# Reading an antibody interface on sirohydrochlorin cobaltochelatase

The target is sirohydrochlorin cobaltochelatase from Candidatus Methanoliparales.

Target sequence: MDEDIGLLIVGHGSSLKYNKELVKSAASEFSEEFENVEVGFLNLQEPKIKDGIDKLLEKGVSKIVVFPLFLARGVHTLKDIPRELGLEDGESKGKIKFDGREVDIFYARPIENDKRLAEIALDRIKEAMP

Starting antibody Fv, with heavy (HC) and light (LC) chains each numbered sequentially: VH: QVQLQESGAEVMKPGASVKISCKATGYPFKWFDIEWMKQRPGGGLEYIGEIDHESGQPYYNEKFKGKATFTADTSSNTAYMQLSSLTSEDSAVYYCARSSFGLDYWGQGTTLTVSS VL: DIELTQSPATLSVTPGDSVSLSCRASQSIGQTVHWYQQKSHEPPRLLIKYYRTLMSGIPSRFSGSGSGTDFTLSINSVETEDFGMYFCGQDLLYLGTFGGGTKLEIK

In silico complex, binder last:
Amino acid sequence: MDEDIGLLIVGHGSSLKYNKELVKSAASEFSEEFENVEVGFLNLQEPKIKDGIDKLLEKGVSKIVVFPLFLARGVHTLKDIPRELGLEDGESKGKIKFDGREVDIFYARPIENDKRLAEIALDRIKEAMP
Amino acid sequence: QVQLQESGAEVMKPGASVKISCKATGYPFKWFDIEWMKQRPGGGLEYIGEIDHESGQPYYNEKFKGKATFTADTSSNTAYMQLSSLTSEDSAVYYCARSSFGLDYWGQGTTLTVSS
Amino acid sequence: DIELTQSPATLSVTPGDSVSLSCRASQSIGQTVHWYQQKSHEPPRLLIKYYRTLMSGIPSRFSGSGSGTDFTLSINSVETEDFGMYFCGQDLLYLGTFGGGTKLEIK
């Protein structure tokens, strides 16, 4: 991957440790493809989304791909996270200033509809069956 | 592959301090926290606490506040637990373990003996 | 804090017997119970995560069940290598807890 690109993985945040554990586990997997990976949380936990962006900018990236680790679109992915990123409602990219430094933001969609999601879910359904 | 290597056994006098290390290999240390446990002979496991390697935020079991202090060095992939003001009650085996949806990998344990 | 109560404290059995080990939580913990085995002079190892999911390499004679506050580890036809300590643990919050353990010993 281009060393000028950073990946920010965004989690919801929770008082429970499992959301943070899941997001960090994903970061571990994505670090095989991206040299610069950071995490950020919308609620309740550190680091915040802006802290993650700051860390990536300190590494010298000029482009950040933001992936929301969420199953579906909702208020958080459509409004709250874009607002934290400085994106206009409905925009999936933008040139944004953080602390006087410009960065290109590219906002990915959440997991949503994918056959692989159904395959994972079916495995969990089978595990629960008597 | 994933391995947690603890520092060797320690024999200490009451009132001293000791620092136990847990060196991680085979995985990206930054993304997985280390948790610490105490086990007395014939006894159960006690959770001491953990430190979030990303944020540096420690979490201590209330029973061990003031006794244990956690640090982590991400440049050397090593977690540390310092035990202070040692007494005979601190004689135990101390484990580090990786937190990943359960404690999936454990160190070999560090035996601490506190004797006068 | 969430307390985990294991019973019995000791199970004395003959190889070939089937056994059940109990872990009761002081409040509902959903499915976040993990089971650990500790043989003499060894560190614990994770057997079962999330009350019923066997870890890779764990024999199918081990199984987990339960709901809410009551969880069970079952060993169908105990083998000599199974003797040792068994702990349940939960990590719903950052500060996890362990049960007191059940010692599985030869009769």
């Amino acid at each position: 991957m281009d060393e000028d690109i950073g990946l920010l993985i965004v989690g919801h945040g929770s008082s429970l440790k499992y959301n943070k554990e899941l997001v960090k586990s994903a970061a571990s997997e994505f670090s095989e493809e991206f040299e610069n990976v950071e995490v950020g949380f919308l609620n309740l936990q550190e680091p915040k989304i802006k802290d993650g962006i700051d860390k990536l900018l300190e590494k010298g990236v000029s482009k950040i791909v933001v992936f929301p680790l969420f199953l579906a679109r909702g208020v958080h992915t459509l409004k709250d996270i874009p607002r934290e990123l400085g994106l206009e409602d409905g925009e999936s990219k933008g040139k944004i200033k953080f602390d006087g430094r410009e960065v290109d933001i590219f906002y990915a969609r959440p997991i949503e509809n994918d056959k692989r999601l159904a395959e994972i879910a079916l495995d969990r359904i089978k595990e629960a069956m008597p | 592959q994933v391995q947690l290597q603890e520092s060797g056994a320690e024999v200490m006098k009451p009132g001293a301090s000791v620092k136990i290390s847990c060196k991680a290999t085979g995985y990206p240390f930054k993304w997985f926290d280390i948790e610490w446990m105490k086990q007395r002979p014939g006894g159960g496991l006690e959770y001491i606490g953990e430190i979030d390697h990303e944020s540096g935020q420690p979490y201590y079991n209330e029973k061990f506040k003031g006794k244990a202090t956690f640090t982590a060095d991400t440049s050397s992939n090593t977690a540390y637990m310092q035990l202070s003001s040692l007494t005979s009650e601190d004689s135990a085996v101390y484990y580090c373990a990786r937190s990943s949806f359960g404690l999936d990998y454990w160190g070999q344990g560090t035996t601490l003996t506190v004797s006068s | 804090d969430i307390e985990l109560t294991q019973s019995p404290a000791t199970l004395s059995v003959t190889p070939g017997d089937s056994v059940s080990l109990s872990c009761r939580a002081s409040q509902s913990i959903g499915q976040t119970v993990h089971w650990y085995q500790q043989k003499s002079h060894e560190p614990p190892r994770l057997l079962i995560k999330y009350y019923r999911t066997l870890m890779s390499g764990i024999p199918s004679r081990f199984s987990g069940s339960g709901s809410g506050t009551d969880f069970t580890l079952s060993i169908n036809s105990v083998e000599t290598e199974d003797f040792g300590m068994y702990f349940c643990g939960q990590d719903l919050l950052y500060l996890g807890t362990f049960g007191g353990g059940t010692k599985l010993e030869i009769k």

All structures and outcomes here are model predictions, and none has been checked in the lab.

## The heavy-chain loops and the target helix

The first candidate combines HC Pro28Ile, Phe32Asp, Ser99Asp and Ser100Ala. In the starting design, our baseline, HC Pro28 and Phe32 rest against target Ser28. HC Ser99 hydrogen-bonds to target Lys17 and Glu21, and HC Ser100 grazes that glutamate. Computed binding goes down, and the antibody cannot be placed reliably. Losing a ring and putting an acid beside target Glu21 are plausible causes, but the changes cannot be separated.

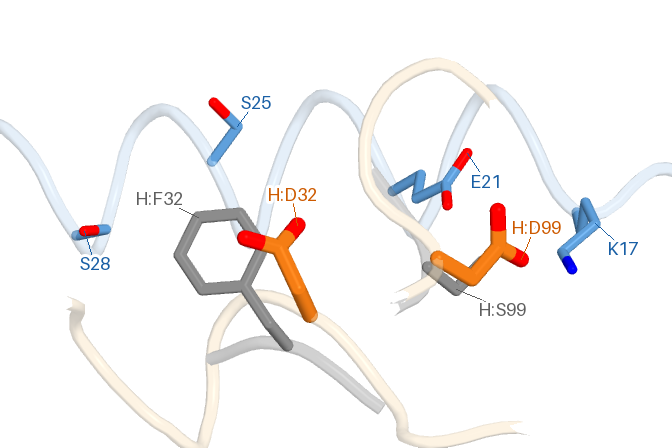
HC Ser99Asp and Phe32Asp overlaid on the baseline pose, with old side chains gray, new ones orange, and target Lys17, Glu21, Ser25 and Ser28 blue. These views use one predicted model apiece and draw its polar contacts as dashes; the description keeps to bonds found in a majority of the models.

HC Phe101Trp enlarges a ring that lies against target Glu21 and Leu22, at a position whose backbone hydrogen-bonds to that glutamate. Computed binding holds about level, so the baseline stays. The tryptophan adds contact with target Tyr18 and a hydrogen bond to target Ser25. However, the backbone bond disappears, as do those from HC Ser99 to target Lys17 and LC Tyr94 to target Gln45. Gains and losses probably cancel.

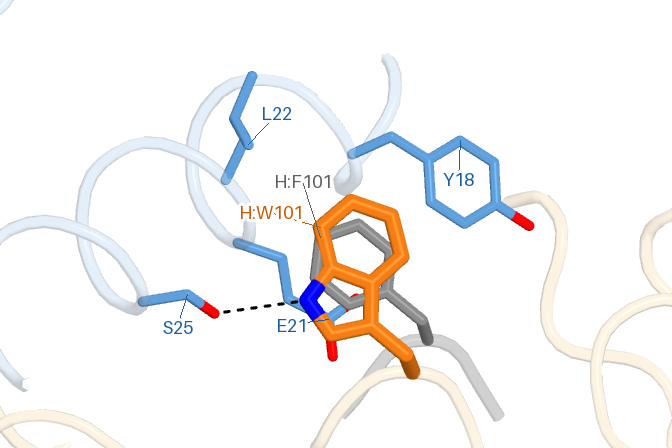
HC Phe101Trp with target Tyr18, Glu21, Leu22 and Ser25.

## CDR-L3 and the region around target Leu16

Next come HC Pro28Lys and Ser100Arg with LC Leu92Phe and Tyr94Arg. The HC residues sit by target Ser28 and Glu21, respectively. LC Leu92 touches target Leu16, while LC Tyr94 leans on target Lys17 and hydrogen-bonds to Gln45. Computed binding drops sharply, with no dependable placement to inspect. Adding positive charge against a lysine-rich surface may be the trouble, though the bulkier LC Phe92 could also contribute.

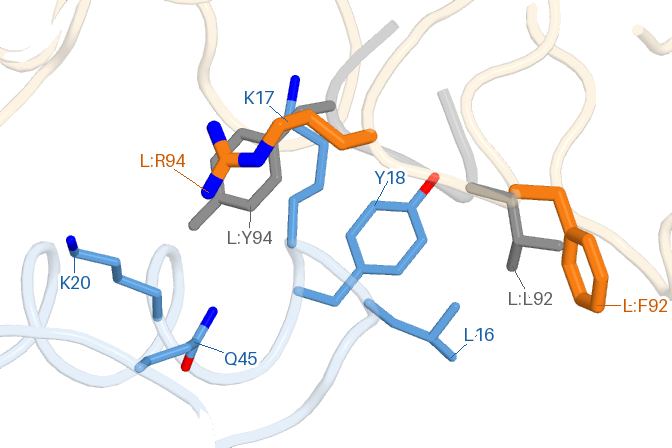
LC Leu92Phe and Tyr94Arg overlaid on the baseline pose, beside target Leu16, Lys17, Tyr18, Lys20 and Gln45.

LC Leu93Tyr replaces a side chain that only brushes target Ser15, Leu16 and Lys17. Computed binding goes up, making this the baseline. The tyrosine settles against target Leu16, probably covering that hydrophobic residue better with its broad ring. Target Tyr18 also gains contact with HC Phe101 and a hydrogen bond from LC His34, while losing one to the LC Asp91 backbone.

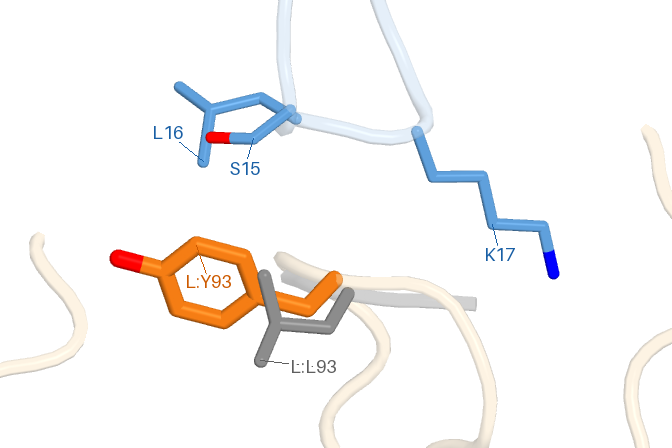
LC Leu93Tyr with target Ser15, Leu16 and Lys17.

The following candidate pairs LC Arg52Glu with LC Tyr93Leu. The arginine hydrogen-bonds to the backbone of target Glu127, and the tyrosine covers target Leu16. The pair lowers computed binding and is set aside. LC Glu52 now faces a like charge, LC Leu93 makes only glancing contact, and the gains around target Tyr18 are undone. Restoring leucine could explain the drop by itself, so the cost of the repulsion is uncertain.

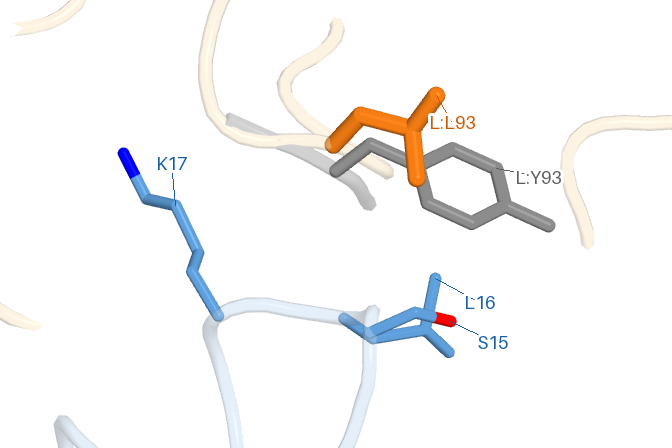
LC Tyr93Leu with target Ser15, Leu16 and Lys17.

## CDR-H1, CDR-H2 and the target strand

HC Lys30Pro comes with LC Tyr50Thr. The lysine forms a salt bridge with target Glu38, despite target Lys59 nearby, and the tyrosine lies against target Tyr18. Down goes computed binding, and neither change is kept. The proline merely skims target Lys24, and the threonine has no lasting hold on the target. Either the lost charge pair or the lost aromatic contact could be responsible.

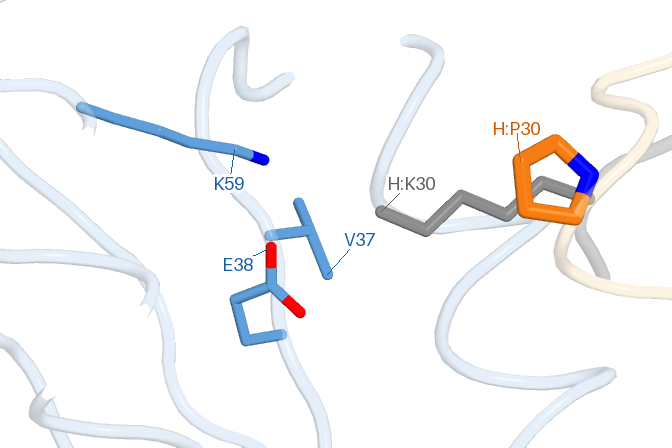
HC Lys30Pro with target Val37, Glu38 and Lys59.

HC Pro28Leu and Glu54Leu are tried together. In this baseline the proline only grazes target Ser28. The glutamate touches target Pro47 and forms a salt bridge with target Lys55, but also sits close to target Glu38. Computed binding rises, and both leucines join the baseline.

HC Leu28 makes just light contact with target Ser28 and Ser31, whereas HC Leu54 nestles against target Lys24 and Pro47. Relieving repulsion and covering nonpolar surface, including the lysine's hydrocarbon stem, may outweigh the lost salt bridges to target Lys55 and between HC Asp52 and target Lys24. Position 54 looks the likelier contributor, but it is not tested alone.

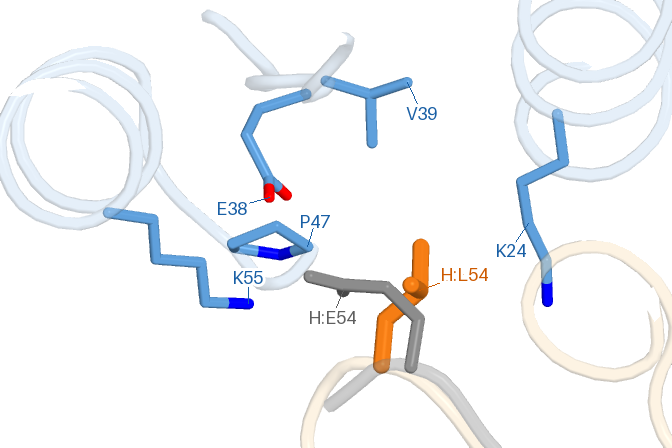
HC Glu54Leu with target Lys24, Glu38, Val39, Pro47 and Lys55.

HC Phe32Leu swaps the ring resting on target Ser28 for a smaller, branched side chain. The result is a steep fall in computed binding, so phenylalanine stays. Leucine makes no sustained target contact, and a recovered salt bridge between HC Asp52 and target Lys24 does not compensate. Hydrophobicity alone seems insufficient here: the helix probably needs the ring's reach and flat face.

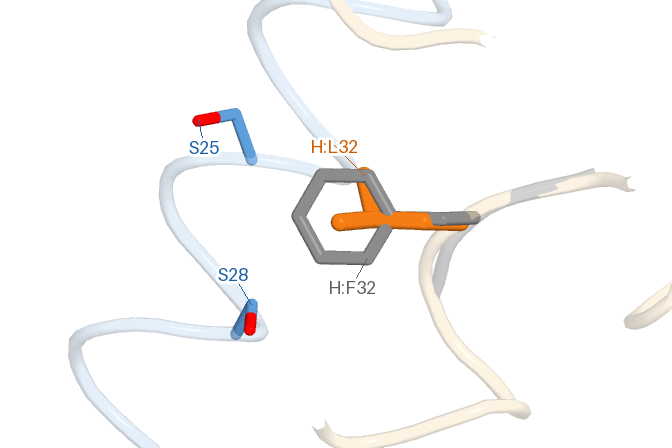
HC Phe32Leu with target Ser25 and Ser28.

Another candidate brings together HC Trp31Tyr, Phe32Asp and Asp52Glu with LC Tyr93Glu. HC Trp31 spans target Lys24, Ala27, Ser28 and the Val37–Val39 strand, and hydrogen-bonds to target Ser31. HC Phe32 meets target Ser28, HC Asp52 pairs with target Lys20, and LC Tyr93 covers target Leu16. Computed binding goes down heavily, and no trustworthy complex emerges. Replacing the rings at HC 32 and LC 93 with acids is a likely cause, since even leucine does worse at each.

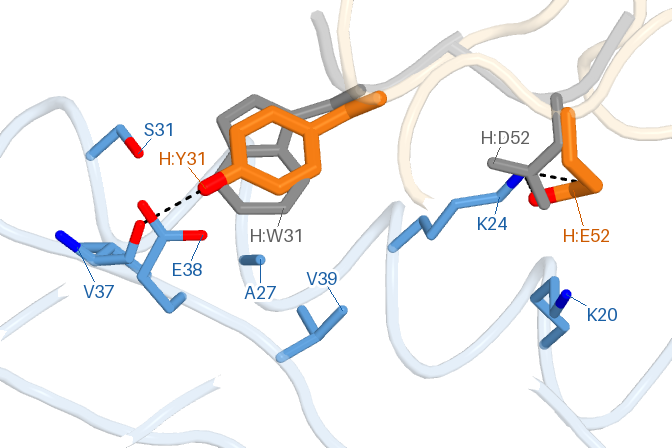
HC Trp31Tyr and Asp52Glu with target Lys20, Lys24, Ala27, Ser31, Val37, Glu38 and Val39.

HC Trp31Phe shrinks that same helix-spanning ring, while LC Tyr94Asp replaces the residue touching target Lys17 and Gln45. There is little movement in computed binding, and the baseline stands. The phenylalanine retains target Ala27, Ser28 and Val37 but loses the rest of tryptophan's footprint. LC Asp94 forms a salt bridge with target Lys20, and HC Asp52 regains target Lys24. These charge pairs may offset the lost packing, so the smaller ring is not necessarily free of cost.

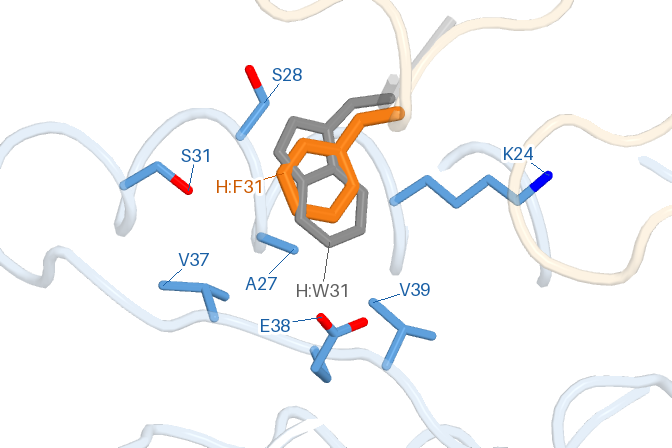
HC Trp31Phe with target Lys24, Ala27, Ser28, Ser31, Val37, Glu38 and Val39.

## The target lysines and their neighbors

LC Tyr94Asp appears again, now with HC Ser100Asn, LC Tyr51Ala and LC Arg52Ser. LC Tyr94 contacts target Lys17 and Gln45, HC Ser100 grazes target Glu21, LC Tyr51 has no regular partner, and LC Arg52 holds target Glu127. This time computed binding goes up, and all four changes enter the baseline.

LC Asp94 again pairs with target Lys20, while HC Asp52 shifts from that lysine to target Lys24. HC Asn100 lightly touches target Glu21 and Ser25, and HC Phe32 and Phe101 both gain contact with that serine. LC Ala51 and Ser52 stay clear of the target. Better charge pairing and a snugger fit along the helix may explain the gain, though no single change can take the credit.

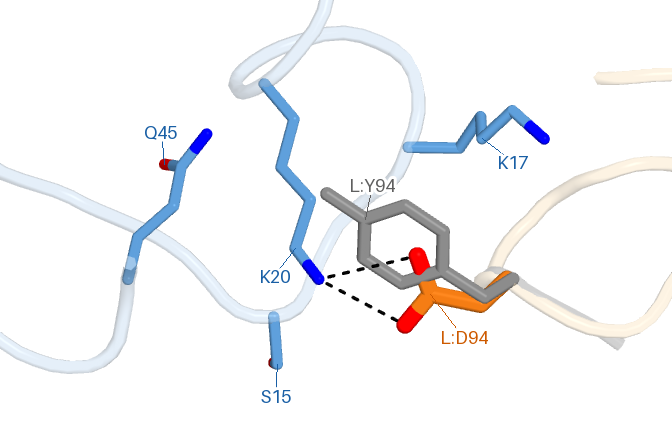
LC Tyr94Asp with target Ser15, Lys17, Lys20 and Gln45.

HC Phe32Ala and Ser55Gly trim side chains that contact target Ser25 and Ser28, and target Glu46, respectively. Computed binding declines, and the pair is dropped. Neither replacement keeps a hold on the target, and HC Leu54 slips off target Pro47. This fits a need for the ring at HC 32, although the glycine may also loosen CDR-H2.

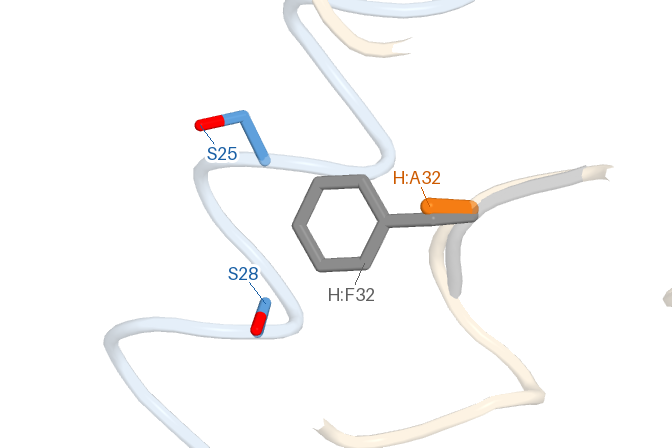
HC Phe32Ala with target Ser25 and Ser28.

HC Leu54Glu is combined with LC Asp91Thr. The leucine lies against target Lys24 and Pro47, with a backbone hydrogen bond to target Lys55, and the aspartate sits against target Lys17. With these changes computed binding goes down, leaving the baseline in place. HC Glu54 recovers its salt bridge to target Lys55 but again approaches target Glu38, while LC Thr91 scarcely reaches target Lys17. Leucine again looks preferable at HC 54, though the threonine may share the blame.

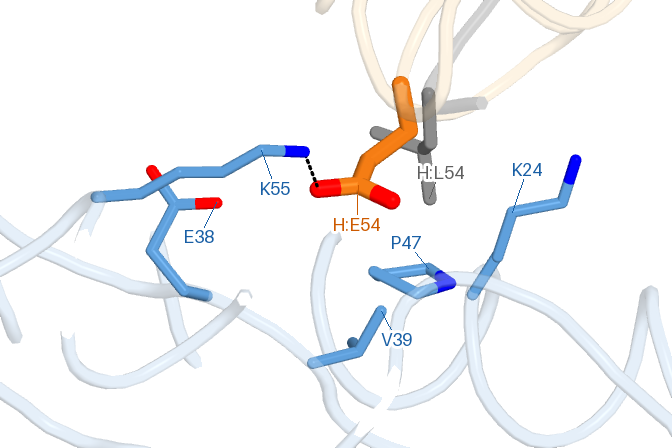
HC Leu54Glu with target Lys24, Glu38, Val39, Pro47 and Lys55.

LC Tyr50Phe and Tyr93Glu alter the rings that meet target Tyr18, and target Ser15 and Leu16, respectively. Computed binding falls, so both tyrosines stay. LC Phe50 preserves its contact, but LC Glu93 only brushes target Leu16 and Lys17, and HC Glu50 loses its salt bridge to that lysine. The glutamate is the likelier culprit, since a charged group is a poor cover for leucine.

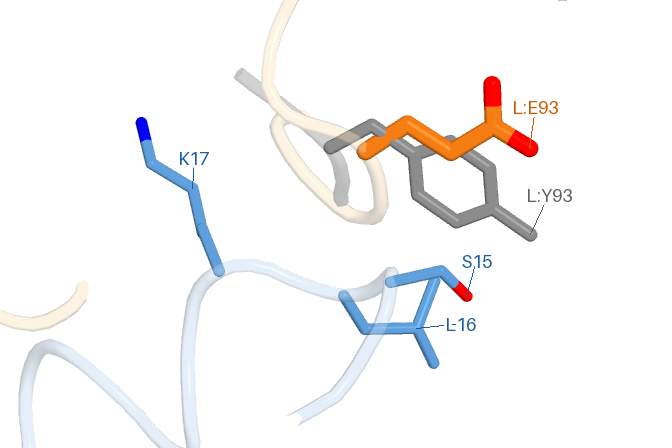
LC Tyr93Glu with target Ser15, Leu16 and Lys17.

## What this target wants from a binder

The best design carries HC Pro28Leu, Glu54Leu and Ser100Asn with LC Tyr51Ala, Arg52Ser, Leu93Tyr and Tyr94Asp. Its computed binding is far above the starting design's, and its interface is predicted with confidence.

Final sequence: VH: QVQLQESGAEVMKPGASVKISCKATGYLFKWFDIEWMKQRPGGGLEYIGEIDHLSGQPYYNEKFKGKATFTADTSSNTAYMQLSSLTSEDSAVYYCARSNFGLDYWGQGTTLTVSS VL: DIELTQSPATLSVTPGDSVSLSCRASQSIGQTVHWYQQKSHEPPRLLIKYASTLMSGIPSRFSGSGSGTDFTLSINSVETEDFGMYFCGQDLYDLGTFGGGTKLEIK

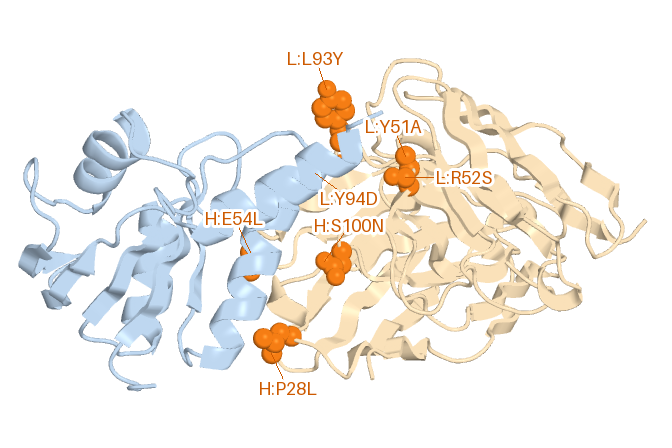
The whole final complex, with the target pale blue, the binder pale orange, and side chains that differ from the start as orange spheres.

The predictions favor aromatic rings along the target's helix and adjoining loop. The clearest cases, each backed by a single change, are phenylalanine at HC 32, over target Ser25 and Ser28, and tyrosine at LC 93, over target Ser15 and Leu16. HC Trp31 bridges helix and strand, HC 101 accepts phenylalanine or tryptophan, and LC Tyr50 supplies a ring against target Tyr18.

The models also favor acids facing the target's lysines: HC Glu35 and Glu50 at Lys17, LC Asp94 at Lys20, and HC Asp33 and Asp52 at Lys24. HC Lys30 provides the opposite pairing with target Glu38, while leucine seems to suit HC 54 beside target Pro47. These preferences rest on contacts and grouped changes, so they are less certain.

Above all, the predictions argue against giving up the rings at HC 32 and LC 93. More tentatively, they disfavor extra positive charge near the target's lysines and acids close to target Glu21 or Glu38, even when a salt bridge is on offer.